Antibody Fv designs against a gammaproteobacterial cyclase

The binder covers a patch of a cyclase from Gammaproteobacteria where a helical stretch lies beside the edge of a sheet. The patch mixes hydrophobic side chains with charged and polar ones.

Target sequence: MNTMVMIEINNGTFDDWKKGFDDLADQRAQFSRNAKVGKIDDNTAIVVVDVFDPAGMMAMFNSDAAKKMAEEMGVVRTPYKLQEMG

Starting Fv: VH: QVQLVQSGGGVVQPRRSLRLSCAASGFTFKRSAMHWVRQAPGKGLEWVAVIGRKGDETYYADSVKGRFTVSRDNSKNTLYLQMNSLRAEDTSVYYCARDENVFGGYFFGIDMLETWGQGTLVTVSS VL: QPVLTQPPSASGSPGQRVTISCSGSSSNLEDYLVNWYQQLPGTAPKLLIYSDYVRPSGVPDRFSGSKSGTSASLAISGLQSEDEAVYYCAASGIWSADPGVFGGGTKLTVL

Structure prediction before any mutation:
């Protein structure tokens, strides 16, 4: 796992966001693998994932469709780079 | 309509100060990183500064570091550039630009600048 | 932090295909996202290509971008008189807060 994303959901719930996240699984598989989703609360999620194509990730999340969906739910993403300890 | 309207330019003497403003409308200002980019007369584009969506992370080009300060007031949907200790080489058209990358302010500067202001001329002359 | 080198000028006739190069010199551009901006006379720049090859909404498909090794290219097919402009490549580091850099610009003339 090389990436963690904190997800704030300002106009929806975790379940609303998770449904959209799951609907895009085939698209995400083109640039990432092994996504794990954690629920912090009804408006906050964590995704831990192995991104192997960062340019594809950027293109997908910056598409007009993805931006519209994120704006409707008030989604804000904060990415973090993960490193193995040791 | 998504719009950035700039103000605050003019002619100033060297070593003086000037503050530029960039007023945003038609989008959620507080969720976008914002940039300043300048262009000297007859020259190319030069990136100047970026500020993250919360205003807590800022980055500057080496040519302006220590003299320029970028700031934002999310309650007023306004971006600012405070320019101190101005030099003749700071003479440029200054553009504000919205970073439309959904990860803006965390991973890059100039790759998704879709919305630009109209530009404000700053002339530093004796 | 790459230095991006573009030819200062390019030209073509209406209907032709023109390619504008952007070289990172000794820098491998695979660690960067390359974008292209169009600047018409007297106007602010307009985003033409982001993430190496992606067209934002409203950009015609006759514009295309590519990147390989130390070089990136903007191709314009079906050249039109309104394509006369200055074109800038730009690069930002992947997964970096590095500010990025513009190329020097290429003035395209339509003959």
């Amino acid at each position: 796992m090389n990436t963690m994303v904190m997800i704030e959901i300002n106009n929806g719930t975790f379940d609303d966001w998770k449904k959209g996240f799951d609907d895009l699984a085939d698209q995400r598989a083109q640039f990432s693998r092994n996504a794990k989703v954690g629920k912090i609360d009804d408006n906050t999620a964590i995704v831990v994932v192995d991104v192997f194509d960062p340019a594809g990730m950027m293109a997908m999340f910056n598409s007009d469709a993805a931006k519209k969906m994120a704006e409707e739910m008030g989604v804000v993403r904060t990415p973090y780079k993960l490193q193995e300890m040791g | 309509q998504v719009q950035l309207v700039q103000s605050g330019g003019g002619v100033v003497q060297p070593r003086r100060s000037l503050r530029l403003s960039c007023a945003a409308s038609g989008f959620t200002f507080k969720r976008s990183a914002m940039h300043w980019v300048r262009q000297a007369p007859g020259k190319g584009l030069e990136w100047v500064a970026v500020i993250g969506r919360k205003g807590d992370e800022t980055y500057y080009a080496d040519s302006v570091k220590g003299r320029f300060t970028v700031s934002r007031d999310n309650s007023k949907n306004t971006l600012y550039l405070q320019m101190n200790s101005l030099r003749a080489e700071d003479t440029s058209v200054y553009y504000c630009a919205r970073d439309e990358n959904v990860f803006g302010g965390y991973f890059f500067g100039i790759d998704m600048l879709e919305t630009w202001g109209q530009g404000t001329l700053v002339t530093v002359s004796s | 932090q790459p230095v991006l080198t573009q030819p200062p000028s390019a030209s073509g006739s209406p209907g032709q295909r023109v390619t504008i190069s952007c070289s990172g010199s000794s820098s491998n551009l695979e660690d960067y996202l390359v974008n292209w901006y169009q600047q018409l006379p007297g106007t602010a720049p307009k985003l033409l290509i982001y993430s190496d090859y992606v067209r934002p909404s409203g950009v015609p498909d006759r514009f295309s971008g590519s990147k390989s090794g130390t070089s990136a290219s903007l191709a314009i097919s079906g050249l039109q008189s309104e394509d006369e402009a200055v074109y800038y490549c730009a690069a930002s580091g992947i997964w970096s807060a590095d500010p990025g850099v513009f190329g020097g610009g290429t003035k395209l003339t339509v003959l």

Every structure and outcome here is a model's prediction, and none comes from an experiment. Numbering runs sequentially along each chain, without an antibody scheme. Binder residues are always marked heavy or light, and unmarked residues belong to the target. Each variant is made from the current lead, initially the starting Fv, and compared with it.

The first variant combines heavy Phe108→Leu and light Tyr50→Glu. The phenylalanine grazes Met58, while the tyrosine rests on Asn62 and hydrogen-bonds to its backbone. Predicted binding drops. The model cannot place this binder reliably, so there are no new contacts to explain the loss.

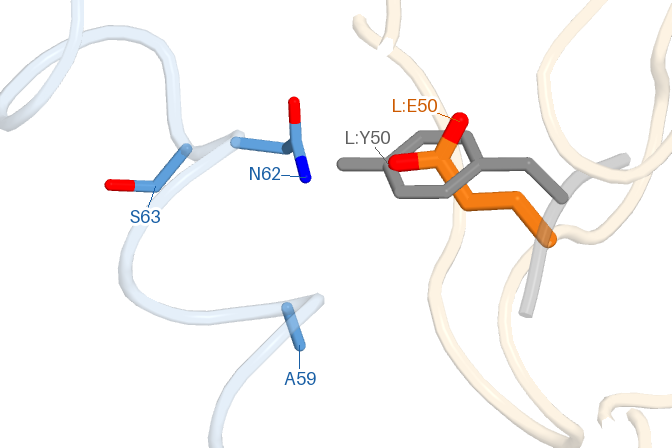
Light Tyr50→Glu near Ala59, Asn62 and Ser63, with the old side chain gray, the new one orange and target residues blue. Here and below, any dashes link polar atoms that lie close in one sampled model; the text goes by what most predictions agree on, which may be fewer bonds.

Heavy Phe107→Tyr and light Ser57→Arg replace a ring lying against Pro79 and a hydrogen bond to Asp64. Together they are predicted to be neutral for binding. The tyrosine shifts to Tyr80 and Lys81, and the arginine forms a salt bridge with Asp64, perhaps just trading comparable contacts. The starting Fv remains the lead.

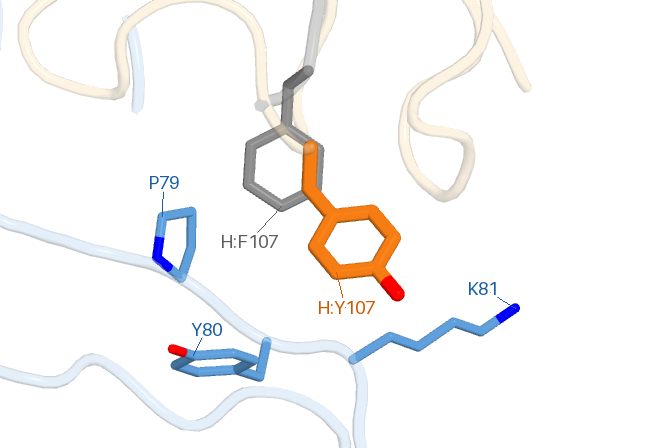
Heavy Phe107→Tyr with Pro79, Tyr80 and Lys81.

Next come heavy Val102→Pro and heavy Met112→Ile. The valine touches Phe61 and Lys67 and makes a backbone hydrogen bond to Asn62, which the methionine also touches. The computed outcome is no real change in binding. Both new residues reach Met58, and the proline, which has no backbone NH, bonds to Arg77 instead of Asn62. Lost hydrogen bonds from heavy Glu100 and heavy Asn101 may offset the gains, and neither mutation is kept.

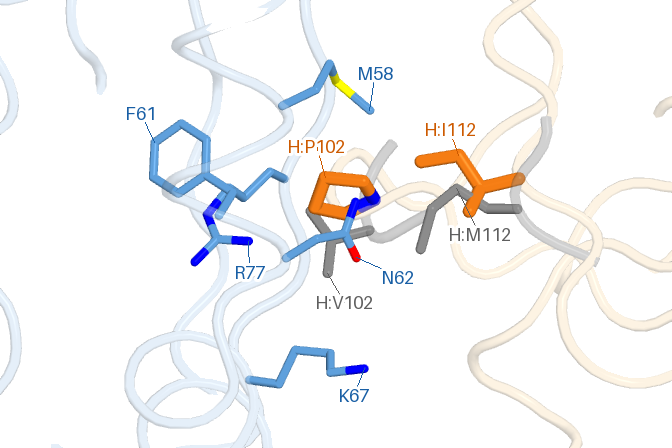
Heavy Val102→Pro and heavy Met112→Ile with Met58, Phe61, Asn62, Lys67 and Arg77.

Heavy Arg31→Thr, heavy Glu100→Trp and light Leu33→Val alter, respectively, a salt bridge with Glu71, another with Lys67, and contact with Ala55 and Met58. The model suggests that the set diminishes binding. No dependable pose emerges, though removing these charge pairs is a plausible cause.

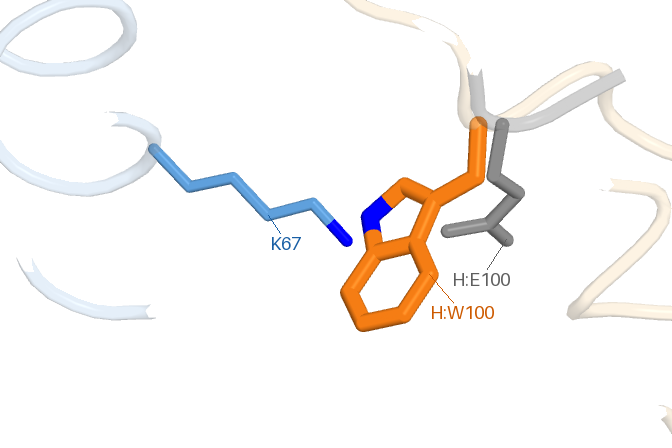
Heavy Glu100→Trp with Lys67.

Heavy Glu100→Asp shortens the acid paired with Lys67, and heavy Gly104→Gln changes a residue with no stable contact. Predicted affinity goes up, making this the current lead. The aspartate keeps a backbone hydrogen bond to Lys67 but not the salt bridge. The glutamine pairs backbone to backbone with Arg77, and heavy Arg53 gains a salt bridge with Glu8. The heavy CDR3 loop may sit better along the strand, although neither mutation can be credited alone.

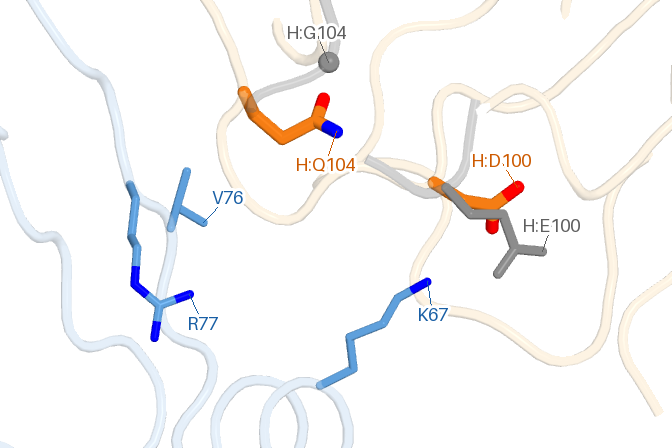
Heavy Glu100→Asp and heavy Gly104→Gln with Lys67, Val76 and Arg77.

Heavy Arg31→Lys, heavy Asp100→Glu and heavy Val102→Pro follow. The arginine lies against Gly74 and Val76, the aspartate bonds to Lys67, and the valine touches Phe61, Lys67 and Asn62. Modelled binding falls. The lysine holds no contact, the glutamate only brushes Asn62, and the proline again bonds to Arg77. Salt bridges from heavy Arg53 to Glu8 and heavy Glu114 to Lys67 disappear, which may explain the decline.

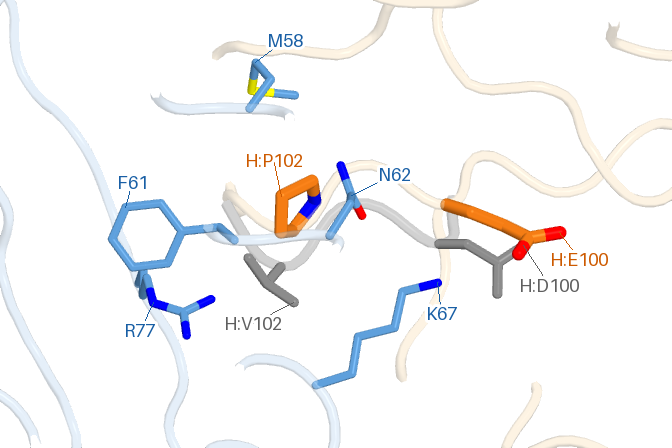
Heavy Val102→Pro and heavy Asp100→Glu with Met58, Phe61, Asn62, Lys67 and Arg77.

Another variant carries heavy Val102→Ala, heavy Met112→Ile and light Val54→Ala, at residues whose contacts include Phe61, Asn62 and Ala59, respectively. The combination is a predicted improvement and becomes the current lead. Those contacts persist, and heavy Ala102 makes backbone hydrogen bonds to both Asn62 and Arg77. A small residue that retains its NH may bridge helix and strand as proline cannot, but the other mutations could contribute.

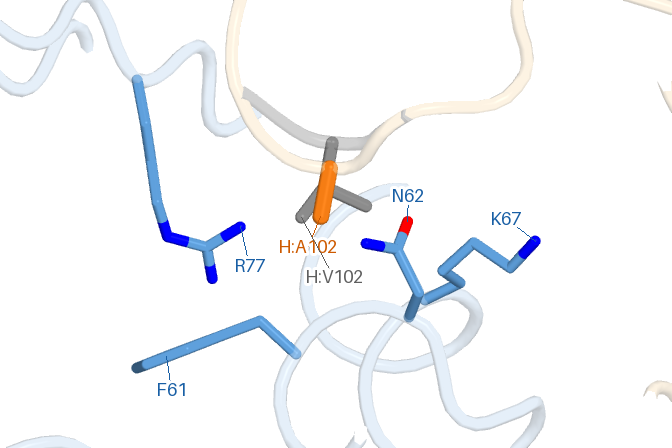
Heavy Val102→Ala with Phe61, Asn62, Lys67 and Arg77.

Heavy Phe108→Ile, light Tyr50→Trp and light Ser57→Gly come next. The phenylalanine now touches Thr3, Val51, Met57, Met58 and Pro79, the tyrosine covers Ala59 and bonds to Asn62, and the serine bonds to Asp64. The computed result is a large loss of binding. The isoleucine reaches only Met58 and Pro79. The tryptophan still lies on the helix, but the hydrogen bonds to Asn62 and Asp64 are gone, so reduced packing and lost polar anchors probably combine.

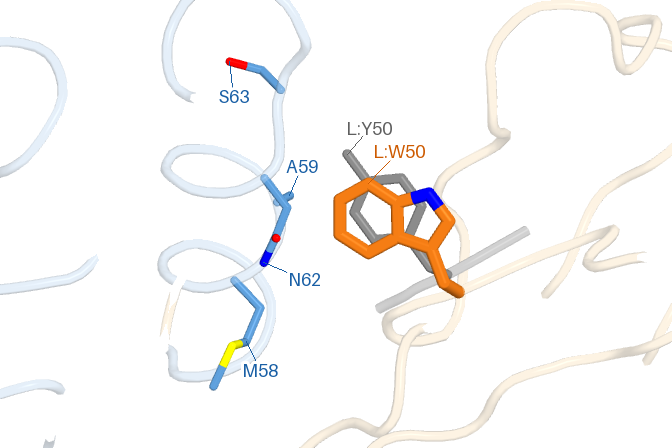
Light Tyr50→Trp with Met58, Ala59, Asn62 and Ser63.

Heavy Gly109→Ala and heavy Ile110→Leu change a residue that skims Met58 and one with no lasting contact. According to the model, they likely have no effect on binding. Neither new side chain engages the target, which may explain the tolerance, and the lead is unchanged.

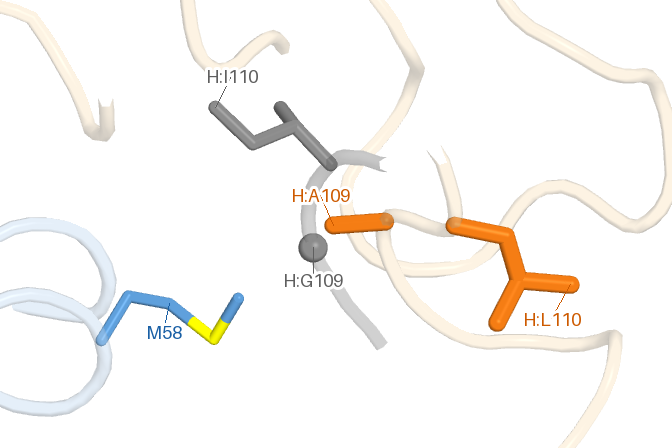
Heavy Ile110→Leu and heavy Gly109→Ala near Met58, with the old binder laid onto the new pose.

Heavy Ser32→Tyr and heavy Phe107→Ile replace residues that have no stable contact in the current lead. Predicted affinity increases, and both are carried forward. The tyrosine only grazes Glu71 and the isoleucine stays clear, so direct contacts do not explain the gain. The loops may settle differently: heavy Arg31 now bonds to the Val75 backbone, and heavy Asp100 moves its backbone bond from Lys67 to Asn62. Heavy Arg98 also comes near the like-charged Lys67.

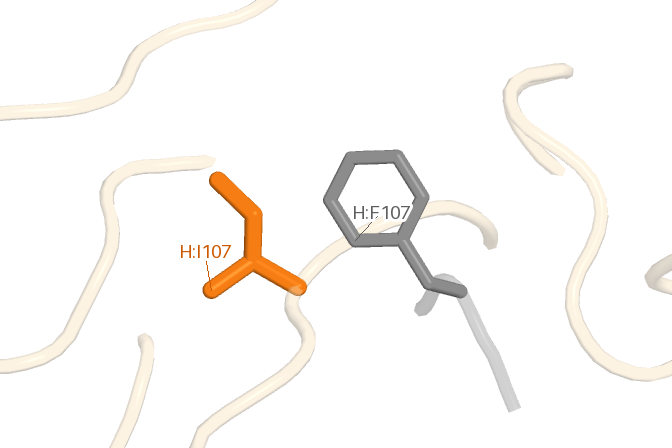
Heavy Phe107→Ile, with the old binder laid onto the new pose and no target residue close enough to draw.

Heavy Asn101→Lys and light Ile94→Ala change the side chains resting on Met58 and Pro54. Predicted binding drops sharply. The lysine merely brushes Asn62, the alanine loses Pro54, and heavy Gly105 no longer pairs with the Arg77 backbone. Lost packing on the helix may unsettle the strand contact too.

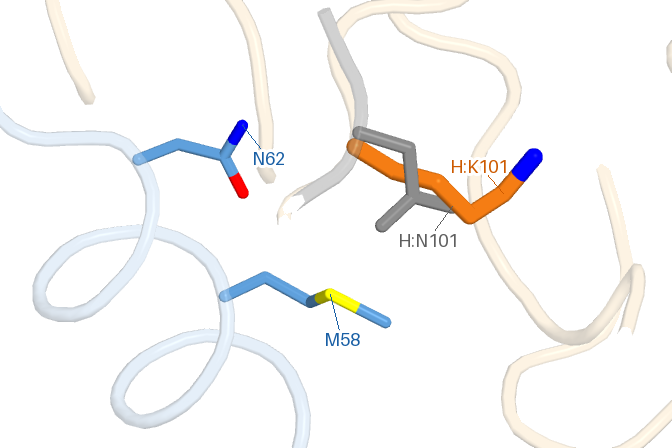
Heavy Asn101→Lys with Met58 and Asn62.

Light Tyr50→Asn, light Ser51→Tyr and light Ser57→Pro replace residues that hydrogen-bond to the Asn62 backbone, the Ala55 backbone and Asp64, respectively. In the model they are a setback for binding. The new tyrosine spreads over Ala55, Met58, Ala59 and Asn62, but the asparagine loses contact and the proline scarcely reaches Asp64. Extra packing apparently does not repay the lost hydrogen bonds.

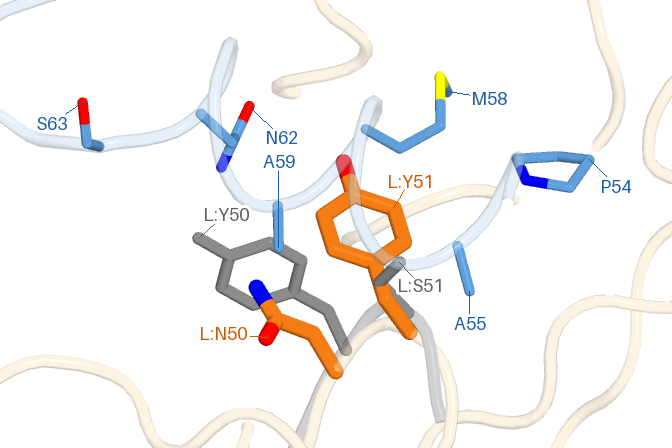
Light Ser51→Tyr and light Tyr50→Asn with Ala55, Met58, Ala59 and Asn62.

Heavy Tyr106→His and heavy Ile112→Val shrink a ring lying on Pro79 and a side chain touching Met58 and Asn62. The predicted outcome is a large loss of binding. The histidine moves to Thr78 and hydrogen-bonds to it, the valine hardly reaches Asn62, and heavy Phe103 loses Val5. The smaller residues probably cover this hydrophobic surface less well.

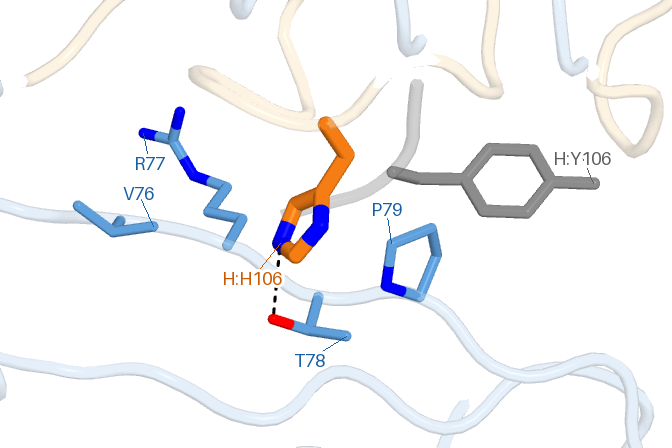
Heavy Tyr106→His with Val76, Arg77, Thr78 and Pro79.

Heavy Arg53→Met and heavy Gln104→Tyr change the salt-bridge partner of Glu8 and a residue paired with the Arg77 backbone. The model indicates that they likely weaken binding. Both new side chains touch Val76 and the backbone pairing survives, but methionine cannot form the salt bridge. That may be the cost, along with lost bonds from heavy Arg31 to Val75 and heavy Asp100 to Asn62.

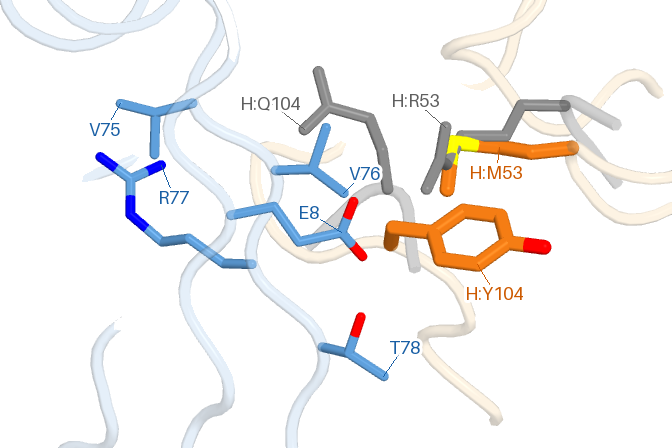
Heavy Gln104→Tyr and heavy Arg53→Met with Glu8, Val76 and Arg77.

Heavy Tyr32→Phe, light Tyr50→Asp and light Asp52→Glu are tried together. The heavy tyrosine grazes Glu71, the light tyrosine covers Ala59 and bonds to Asn62, and the aspartate skims Ala55. Predicted affinity goes down steeply. The phenylalanine still grazes Glu71, the glutamate loses contact, and light Asp50 only brushes Asn62 and Lys67. Losing the light tyrosine's ring and hydrogen bond is the likeliest cause.

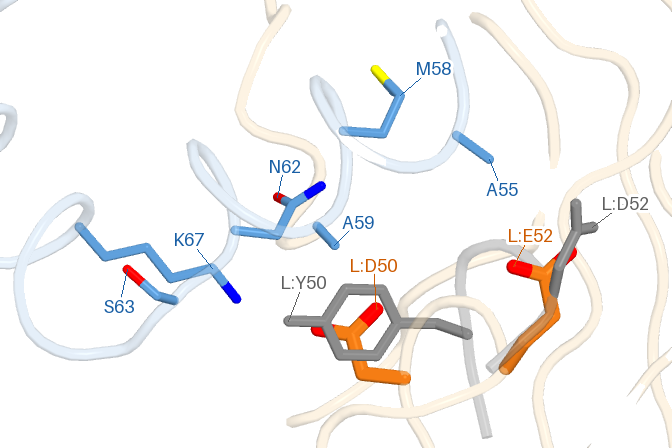
Light Tyr50→Asp and light Asp52→Glu with Ala55, Ala59, Asn62 and Lys67.

Heavy Gly105→Arg, light Ser51→Asp and light Asp52→Thr alter a backbone partner of Arg77, a serine that bonds to Ala55 and touches Met58, and a faint contact with Ala55. Computed binding falls heavily. The arginine gives up the pairing and just skims Met58, light Asp51 bonds to Asn62 instead, and the threonine makes no lasting contact. The strand pairing may need glycine's flexibility, and a charge may sit poorly beside Met58.

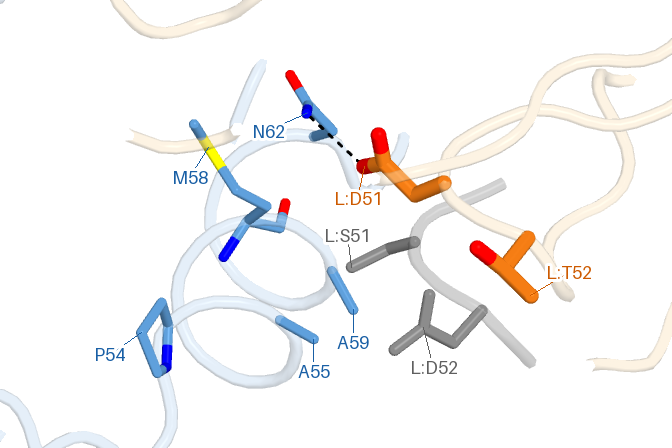
Light Ser51→Asp and light Asp52→Thr with Ala55, Met58, Ala59 and Asn62.

Light Ser51→Leu and light Ile94→Val replace that same serine and the isoleucine against Pro54. The pair is a major predicted setback. The leucine touches Met58, Ala59 and Asn62, and the valine touches Pro54 and Met58, but the Ala55 hydrogen bond is gone. Bulk here may displace the binder, since the heavy-chain bonds to Val75 and Asn62 seen with the lead's heavy Arg31 and heavy Asp100 also vanish.

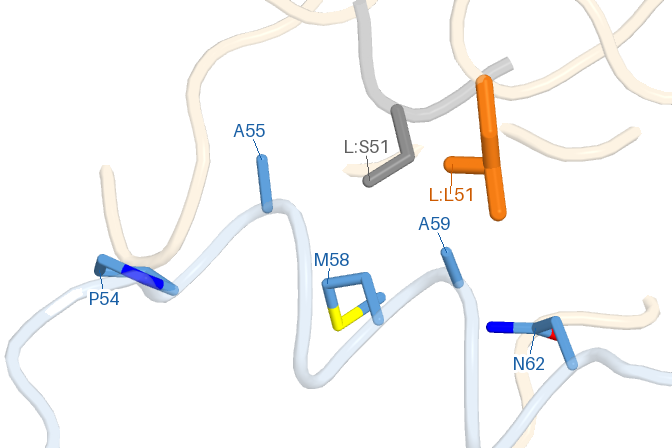
Light Ser51→Leu with Pro54, Ala55, Met58, Ala59 and Asn62.

The best design overall carries heavy Ser32→Tyr, heavy Glu100→Asp, heavy Val102→Ala, heavy Gly104→Gln, heavy Phe107→Ile, heavy Met112→Ile and light Val54→Ala. It is predicted to bind far better than the starting Fv, with a confidently modelled interface.

Final Fv: VH: QVQLVQSGGGVVQPRRSLRLSCAASGFTFKRYAMHWVRQAPGKGLEWVAVIGRKGDETYYADSVKGRFTVSRDNSKNTLYLQMNSLRAEDTSVYYCARDDNAFQGYIFGIDILETWGQGTLVTVSS VL: QPVLTQPPSASGSPGQRVTISCSGSSSNLEDYLVNWYQQLPGTAPKLLIYSDYARPSGVPDRFSGSKSGTSASLAISGLQSEDEAVYYCAASGIWSADPGVFGGGTKLTVL

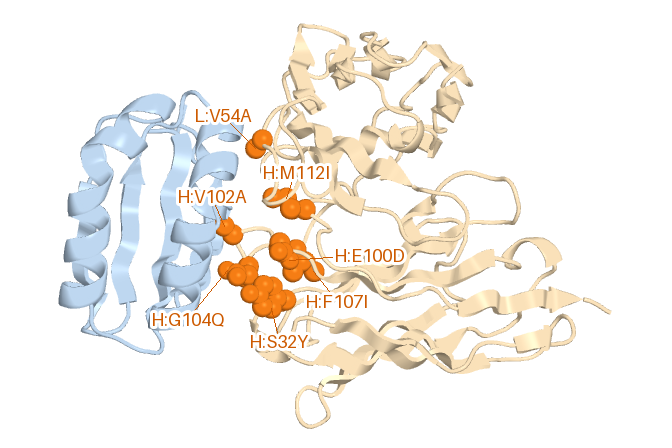
The final complex, with the target pale blue, the binder pale orange and side chains that differ from the start as orange spheres.

Because the mutations come in groups, preferences at single positions are inferences. The predictions favor hydrophobic cover from heavy Phe103, which spans Val5, Met57, Met58, Phe61, Arg77 and Pro79. Around it sit heavy Tyr106 on Pro79, heavy Ile112, light Leu33 and light Trp95 on Met58, and light Ile94 on Pro54. They also favor a heavy CDR3 backbone that bonds to Asn62 and Arg77, with a small residue at heavy 102, heavy Gln104 along the strand and glycine at heavy 105.

On the helical side, the favored residues are light Tyr50, offering both a ring and a hydrogen bond to Asn62, a small donor such as light Ser51 for Ala55, and a polar partner for Asp64 at light 57. At the rim, heavy Asp100 and heavy Glu114 face Lys67, heavy Arg53 pairs with Glu8, and heavy Arg31 reaches the Val75 backbone. The predictions argue against replacing light Tyr50 or light Ser51, shrinking the hydrophobic side chains at light 94 or heavy 112, putting a positive charge at heavy 101 or heavy 105, and trading hydrogen bonds or salt bridges for extra bulk.